Side-chain changes in a minibinder against a DUF2795 protein

The target is a DUF2795 domain-containing protein from Burkholderiaceae, or possibly one domain of it. The site considered here is formed by helices and adjoining loops, and mixes hydrophobic and polar residues.

The target sequence: MSTTDPIDQQISQTLRNVRYPATRDTLVAAACSAGASNDVLLALQALPERDYPDPQSVARWIGSAAGPGLSA

The starting minibinder, of 81 residues: QYSFAFNDPEVRRLAREAKRRYKKLKMKSPIAEYVIAQALGEFDEEAYRKAPALKMRPIKSPEEAISLLRILLRIQERELQ

The two are predicted to dock like this:
Amino acid sequence: MSTTDPIDQQISQTLRNVRYPATRDTLVAAACSAGASNDVLLALQALPERDYPDPQSVARWIGSAAGPGLSA
Amino acid sequence: QYSFAFNDPEVRRLAREAKRRYKKLKMKSPIAEYVIAQALGEFDEEAYRKAPALKMRPIKSPEEAISLLRILLRIQERELQ
Repeated sequence: MSTTDPIDQQISQTLRNVRYPATRDTLVAAACSAGASNDVLLALQALPERDYPDPQSVARWIGSAAGPGLSA
Repeated sequence: QYSFAFNDPEVRRLAREAKRRYKKLKMKSPIAEYVIAQALGEFDEEAYRKAPALKMRPIKSPEEAISLLRILLRIQERELQ
């Protein structure tokens, strides 16, 4: 079923449920409502205080920090 | 006073570095502050429960602390570029 890390799945669900442009606080609130684990909340709250124009910009930042794939 | 005092040198080492980078980068991240404070044994669980913006439960183990700190350090390393 879910062979991917749960943190990656929680991040993806959070990003889908957010209206963009989004602030860091909006992203954190969405993750909290979705029941995200500490790993997800850390990645979101460690984001710079900026407006995120689309889910790809957020995922790129969070993916590298939380590492859904340590492809590098 | 050190509610999570992990007594783990690796946790403390990572936390001190994360704290240094946090100040250098002028980060404004309550959860990053929480992770750092909890790792250094400076966390008050009751004060955390009253924190209005923080939605994170206490860290349960040194292994979780290391994992969270490594994530934070990677975020900070990327911002240093």

All structures and effects on binding are inferred from computer predictions, not measured. Each mutant is made from the best design so far, the incumbent, and compared with it. Residues belong to the binder unless identified as the target's. The first incumbent, the starting design, cannot be placed reliably on the target.

How does Met27Trp+Pro58Asn+Glu64Tyr look for binding? Poor; predicted binding deteriorates. The changes add aromatic bulk to a loop and to helix 4, and remove a rigid proline from another loop. Neither design settles into a credible position on the target, so contacts cannot explain the decline.

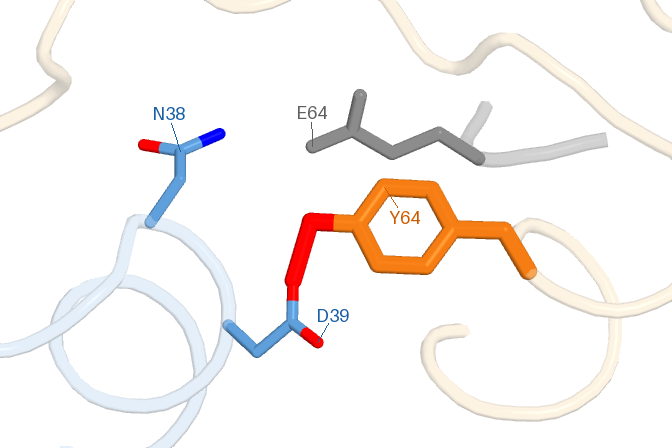
Glu64Tyr near target Asn38 and Asp39, with the old side chain gray, the new one orange and target residues blue. Here and below, any dashes link polar atoms that lie close in one sampled model; the text counts only contacts that most of the models share.

What is the verdict on Ile31Leu+Arg57Lys+Leu68Tyr: tighter, looser or the same binding? Far tighter, as predicted, and this mutant becomes the incumbent. A defined interface appears. Leu31, in helix 2, nestles against the target's Leu41, Leu42 and Gln45, and its backbone hydrogen-bonds to that glutamine. Tyr68, in helix 4, lies against the target's Asn38, Asp39 and Leu42, while Lys57, in a loop, only grazes that asparagine. The changes arrive together, so none can claim the gain alone.

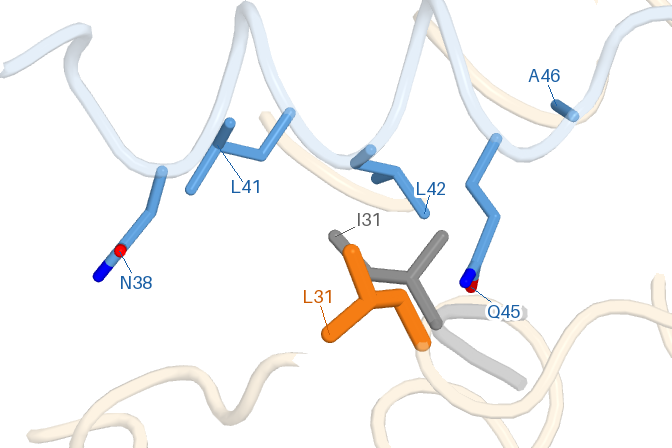
Ile31Leu with target Asn38, Leu41, Leu42, Gln45 and Ala46.

Is Leu31Val+Met56Gln+Arg78Ser deleterious to binding of the target? Yes, it is predicted to be severely so. The incumbent rests Leu31 on the target's Leu41, Leu42 and Gln45, Met56 on its Asn38, and Arg78 on its Trp61; the mutant has no dependable placement. Shorter side chains at 31 and 78 may fail to reach their partners, although the more polar residue at 56 could also contribute.

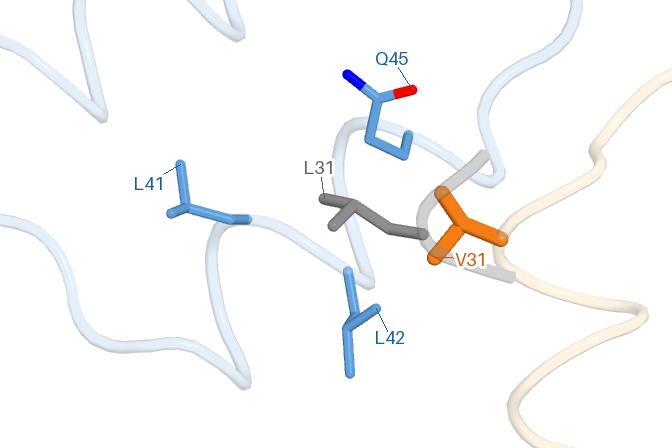
Leu31Val with target Leu41, Leu42 and Gln45.

How does Lys55Gly look for binding? Promising: modelled binding improves, and the change is kept. The loop lysine has no lasting contact with the target, whereas glycine brushes the target's Cys32, Asn38 and Leu41. Elsewhere, Arg78 gains a hydrogen bond to the backbone of the target's Trp61. Glycine is small and flexible, which may let the loop approach and the whole binder seat better.

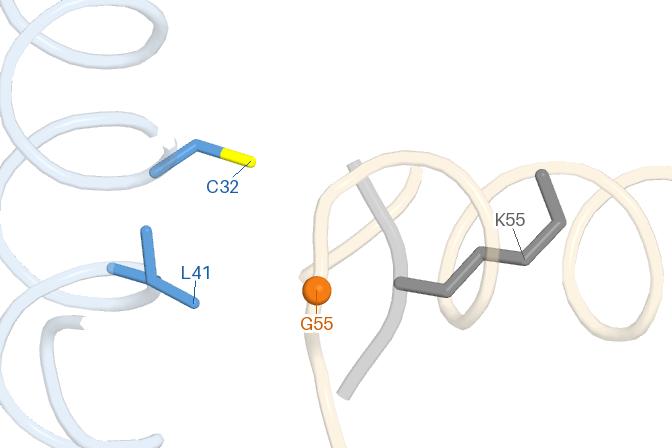
Lys55Gly near target Cys32 and Leu41, with the old binder laid onto the new pose.

Does Leu31Phe make binding tighter, looser or the same? Much looser, by prediction. Like leucine, phenylalanine meets the target's Leu41, Leu42 and Gln45 and makes the backbone hydrogen bond to that glutamine. The contacts therefore do not explain the loss, though a broad, flat ring may fit this patch less comfortably.

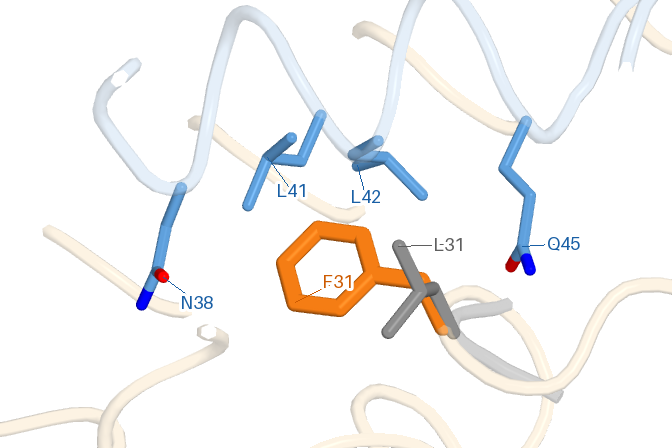
Leu31Phe with target Asn38, Leu41, Leu42 and Gln45.

Is Gly55Lys+Lys57Arg+Glu79Leu deleterious to binding? Yes, the computed loss is large. Lys57's backbone hydrogen bond to the target's Asn38 gives way to a glancing contact, and Tyr68 loses its bond to the same residue. Lys55 skims only that asparagine, while Leu79, in helix 4, keeps the glutamate's contacts with the target's Pro48 and Trp61. Undoing the helpful glycine probably accounts for some of the damage.

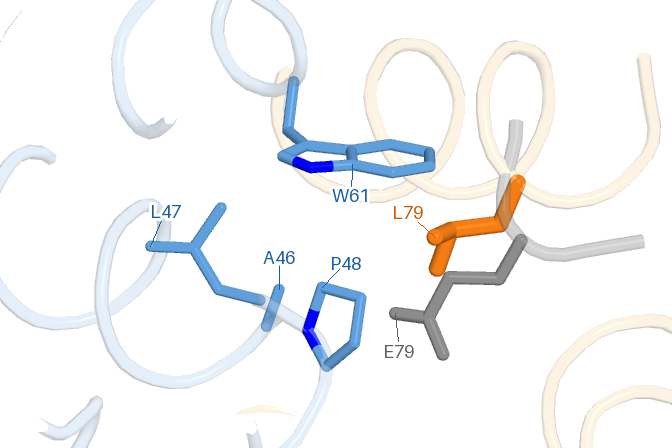
Glu79Leu with target Ala46, Leu47, Pro48 and Trp61.

How does Tyr68Leu look for binding? Promising: predicted binding improves, so the incumbent takes back its original leucine. Leu68 covers the target's Asn38, Asp39 and Leu42 as tyrosine does. The tyrosine's hydrogen bond to that asparagine disappears, but Glu64, a helical turn away, forms one instead. A compact hydrophobic residue seems sufficient here, and the earlier gain probably comes from Ile31Leu, Arg57Lys or both.

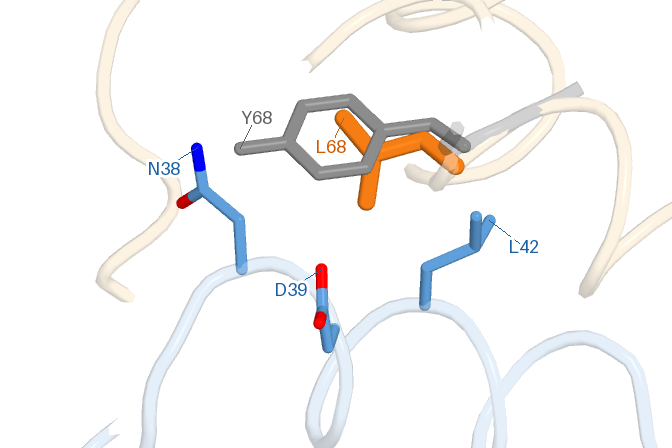
Tyr68Leu with target Asn38, Asp39 and Leu42.

What is the verdict on Ala32Leu+Leu54Ile+Pro58Ala: tighter, looser or the same? Far looser in the prediction, with no trustworthy docking. The original residues make only light contact: Ala32 with the target's Leu42 and Gln45, Leu54 in helix 3 with its Val28, Cys32, Leu41 and Gln45, and Pro58 with its Asn38. Crowding at 32, altered branching at 54 or a slacker loop at 58 could each be responsible.

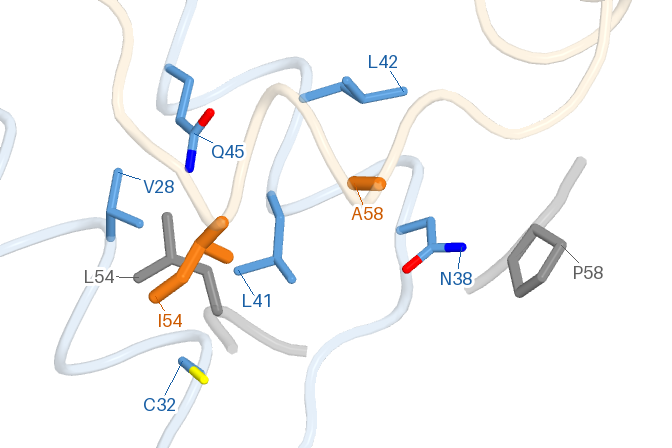
Leu54Ile+Pro58Ala with target Val28, Cys32, Asn38, Leu41, Leu42 and Gln45.

Is Leu31Ala+Leu54Gly+Glu64Gln deleterious to binding? Yes, strongly so as modelled. Ala31 still touches the target's Leu42 and Gln45, but loses the target's Leu41 and the backbone hydrogen bond. Gln64 gives up the bond to the target's Asn38, and Ser29 and Arg78 lose bonds to its Gln45 and Trp61, respectively. A new backbone bond from Gly54 to the target's Gln45 and contact between Leu72 and the target's Leu42 apparently cannot compensate.

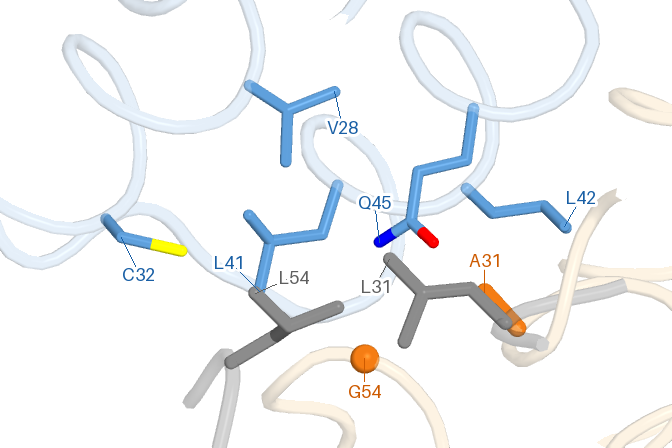
Leu31Ala+Leu54Gly with target Val28, Cys32, Leu41, Leu42 and Gln45.

How does Val35Met+Leu68Phe+Arg78Val look for binding? Very poor; predicted binding deteriorates sharply, and no convincing complex emerges. In the incumbent, Val35 and Leu68 both press on the target's Leu42, and Arg78 hydrogen-bonds to the target's backbone at Arg60, Trp61 and Gly63. Larger residues may overcrowd that leucine, and a valine side chain cannot donate hydrogen bonds, but these effects cannot be separated here.

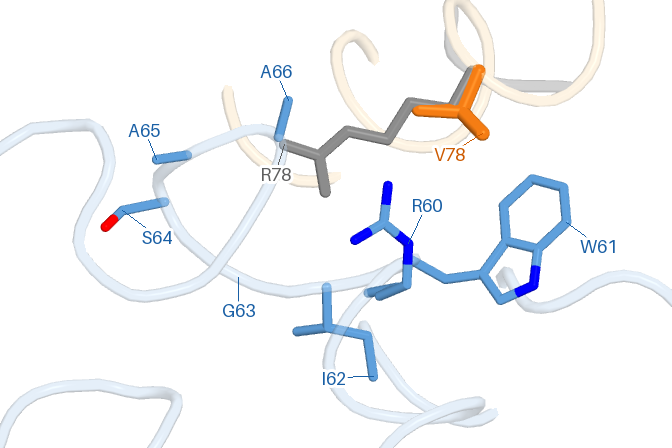
Arg78Val, laid onto the earlier design's pose, beside the target stretch from Arg60 to Ala66.

Does Glu79Lys give tighter, looser or the same binding? Looser, as computed. Lysine keeps the glutamate's contacts with the target's Pro48 and Trp61 and even adds a hydrogen bond to the backbone of the target's Ala46. The contacts offer no reason for the decline; reversing the charge may carry a cost that they do not show.

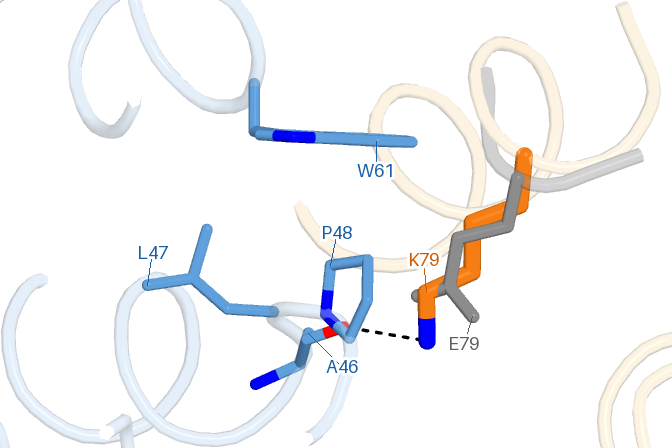
Glu79Lys with target Ala46, Leu47, Pro48 and Trp61.

Is Arg78Pro deleterious to binding? Yes, it is expected to be highly deleterious. Proline still lies against the target's Trp61, but the hydrogen bonds to the target's backbone at Arg60, Trp61 and Gly63 vanish. Arginine's guanidinium group is well suited to reaching several carbonyl oxygens at once. Proline may also distort helix 4, so the lost bonds need not be the whole cause.

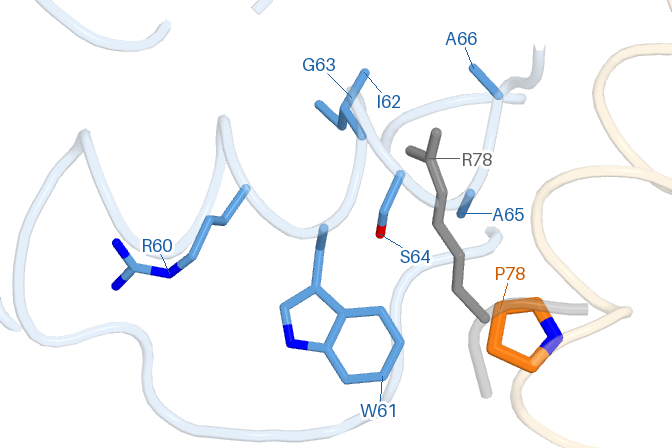
Arg78Pro beside the target stretch from Arg60 to Ala66.

How does Leu68Pro+Ile71Leu+Arg74Pro look for binding? Very poor; modelled binding falls steeply, and the binder's position becomes uncertain. All three sit on the contact face of helix 4, where Leu68 meets the target's Asn38, Asp39 and Leu42, Ile71 meets its Ile7, Asp39 and Ala43, and Arg74 bonds to its Ile62 backbone. Two prolines probably disrupt the helix, masking any effect of the milder change at 71.

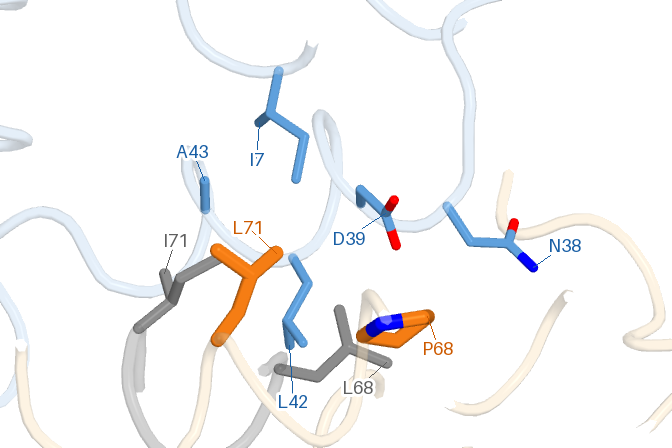
Leu68Pro+Ile71Leu with target Ile7, Asn38, Asp39, Leu42 and Ala43.

What is the verdict on Lys57Arg: tighter, looser or the same? Looser, by prediction. Both residues are positive, both hydrogen-bond through their backbone to the target's Asn38, and Met56 even gains contact with the target's Leu42. Lysine is thus preferred in this loop, for a reason the contacts leave unclear.

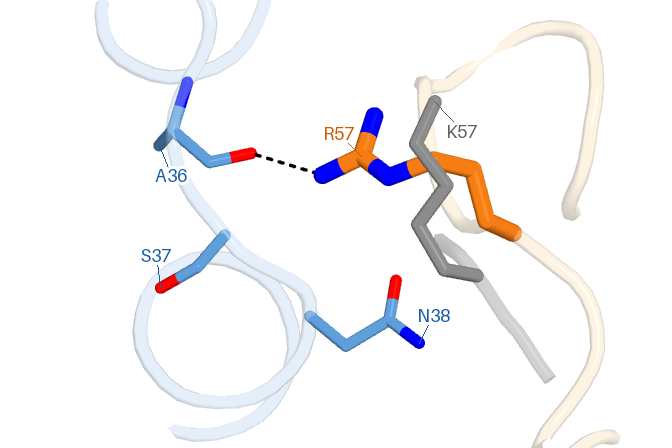
Lys57Arg with target Ala36, Ser37 and Asn38.

Is Ser29Gly+Leu31Pro+Met56Leu deleterious to binding? Yes, the predicted harm is large, and the mutant finds no clear seat. In the incumbent, Ser29 and the backbone of Leu31 both hydrogen-bond to the target's Gln45, while Met56 leans on the target's Asn38. Glycine lacks a hydroxyl and proline lacks a backbone amide hydrogen, so together they plausibly undo the hold on the glutamine. The part played by Leu56 is unknown.

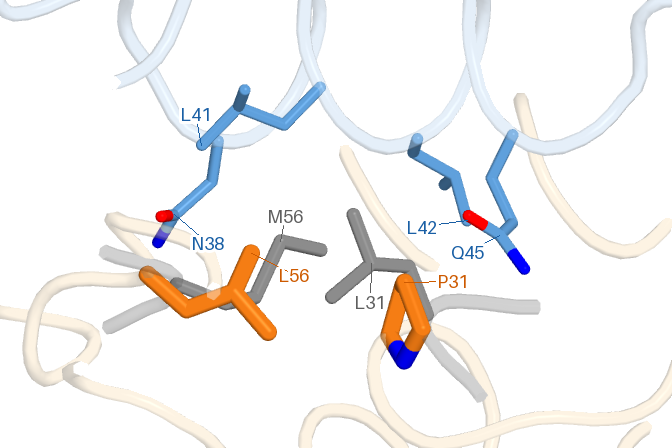
Leu31Pro+Met56Leu with target Asn38, Leu41, Leu42 and Gln45.

How does Leu31Asp+Leu54Gly+Ile71Asn look for binding? Very poor; computed binding deteriorates greatly, leaving no reliable arrangement. A charge replaces the leucine facing the target's Leu41 and Leu42, a polar amide replaces the isoleucine facing its Ile7 and Ala43, and the lightly touching side chain at 54 is removed. Burying polar groups against hydrophobic surfaces is costly, which probably contributes.

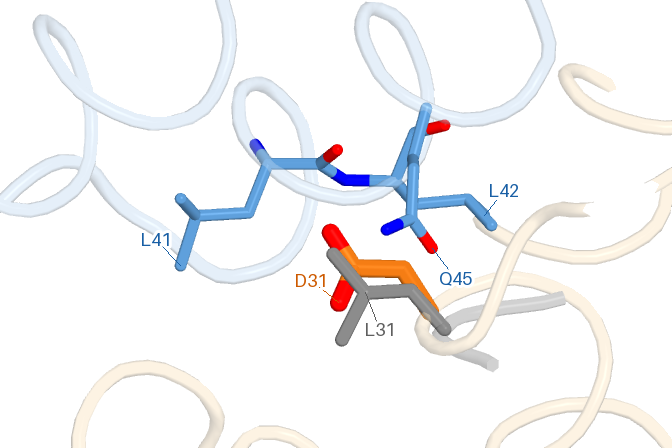
Leu31Asp, laid onto the earlier design's pose, with target Leu41, Leu42 and Gln45.

Does Glu79Tyr make binding tighter, looser or the same? Looser, as modelled. Tyrosine stays against the target's Pro48 and Trp61 and adds a hydrogen bond to its Ala46 backbone, while Leu54 settles onto the target's Gln45. As with lysine, the extra bond brings no net benefit. Every replacement tried at 79 removes a negative charge, suggesting that the charge matters, although no contact shows why.

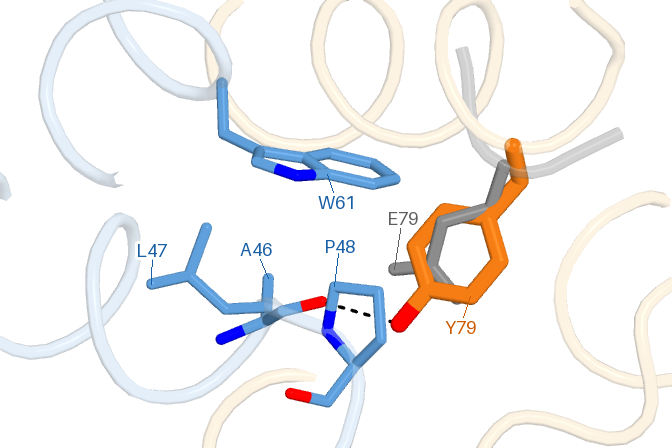
Glu79Tyr with target Ala46, Leu47, Pro48 and Trp61.

Is Ala5Asp+Leu31Ile+Leu54Gly deleterious to binding? Yes, severely so in the prediction. Loop position 5 has no persistent target contact either way, and Ile31 keeps the leucine's partners and backbone bond. Gly54 loses the light contacts of Leu54, and Arg78 loses its bond to the backbone of the target's Trp61. Different branching at 31 or a glycine loosening helix 3 might shift the binder, but neither is isolated.

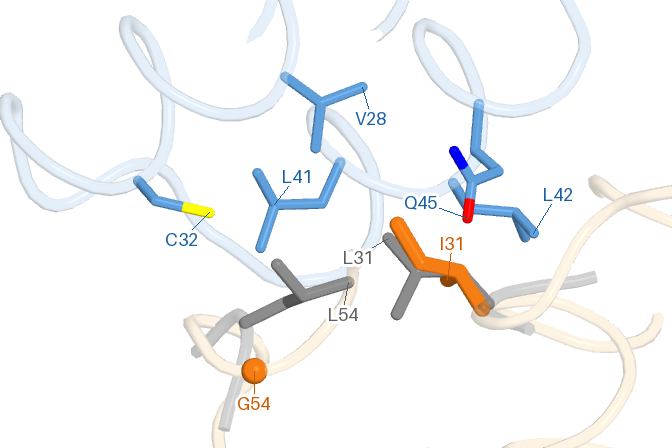
Leu31Ile+Leu54Gly with target Val28, Cys32, Leu41, Leu42 and Gln45.

What is the verdict on Ser29Gly: tighter, looser or the same? Far looser, as predicted. This loop serine sits against the target's Gln45 and hydrogen-bonds to both its side chain and its backbone, whereas glycine hardly reaches it. Pro30 gains contact with the glutamine, but Arg78 loses its bond to the target's Trp61. The small hydroxyl appears to help position the wider interface.

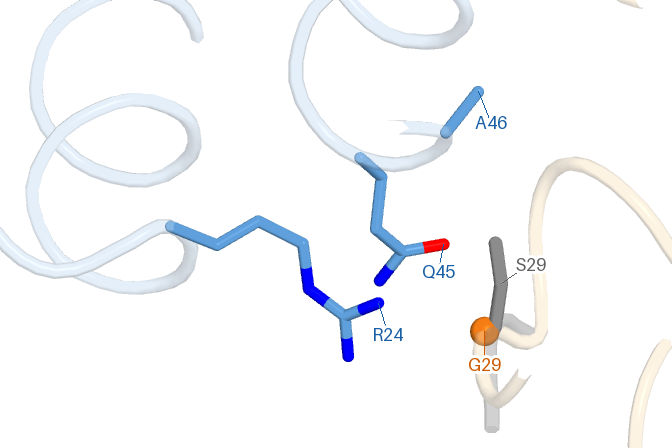
Ser29Gly with target Arg24, Gln45 and Ala46.

The best design overall carries Ile31Leu+Lys55Gly+Arg57Lys. It is predicted to bind far better than the starting design, and its interface is modelled with confidence.

Its sequence: QYSFAFNDPEVRRLAREAKRRYKKLKMKSPLAEYVIAQALGEFDEEAYRKAPALGMKPIKSPEEAISLLRILLRIQERELQ

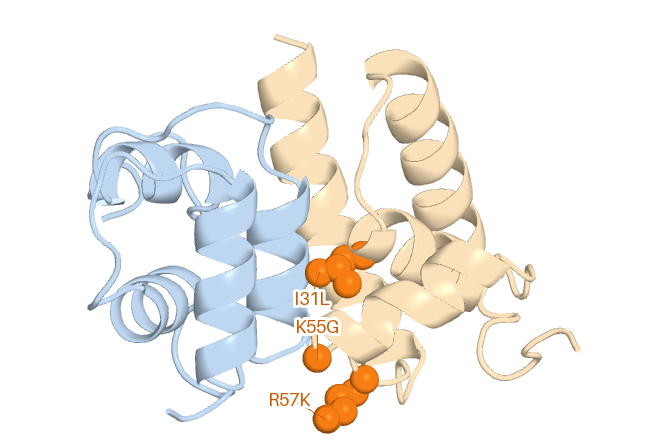
The final complex, with the target pale blue, the binder pale orange and the side chains changed by Ile31Leu+Lys55Gly+Arg57Lys as orange spheres.

The predictions favor a binder that covers the target's Leu41, Leu42 and Ala43 with medium-sized aliphatic side chains. Leucine at 31 outperforms phenylalanine, and leucine at 68 outperforms tyrosine, while Val35, Ile71 and Ile75 complete the hydrophobic face.

Around that face, they favor well-placed hydrogen bonds: Ser29 and the Leu31 backbone to the target's Gln45, Glu64 and the Lys57 backbone to its Asn38, and the long side chains of Arg74 and Arg78 to its backbone between Arg60 and Gly63. They also prefer glycine at 55, lysine over arginine at 57, and glutamate at 79, beside the target's Pro48 and Trp61.

The predictions argue against aromatic bulk at 31 or 68, removing the hydroxyl at 29, proline in helix 4, and trading Glu79 for an extra hydrogen bond. Less certainly, because the evidence comes from combined changes, they also discourage small or polar residues on the hydrophobic face and replacements for Leu54.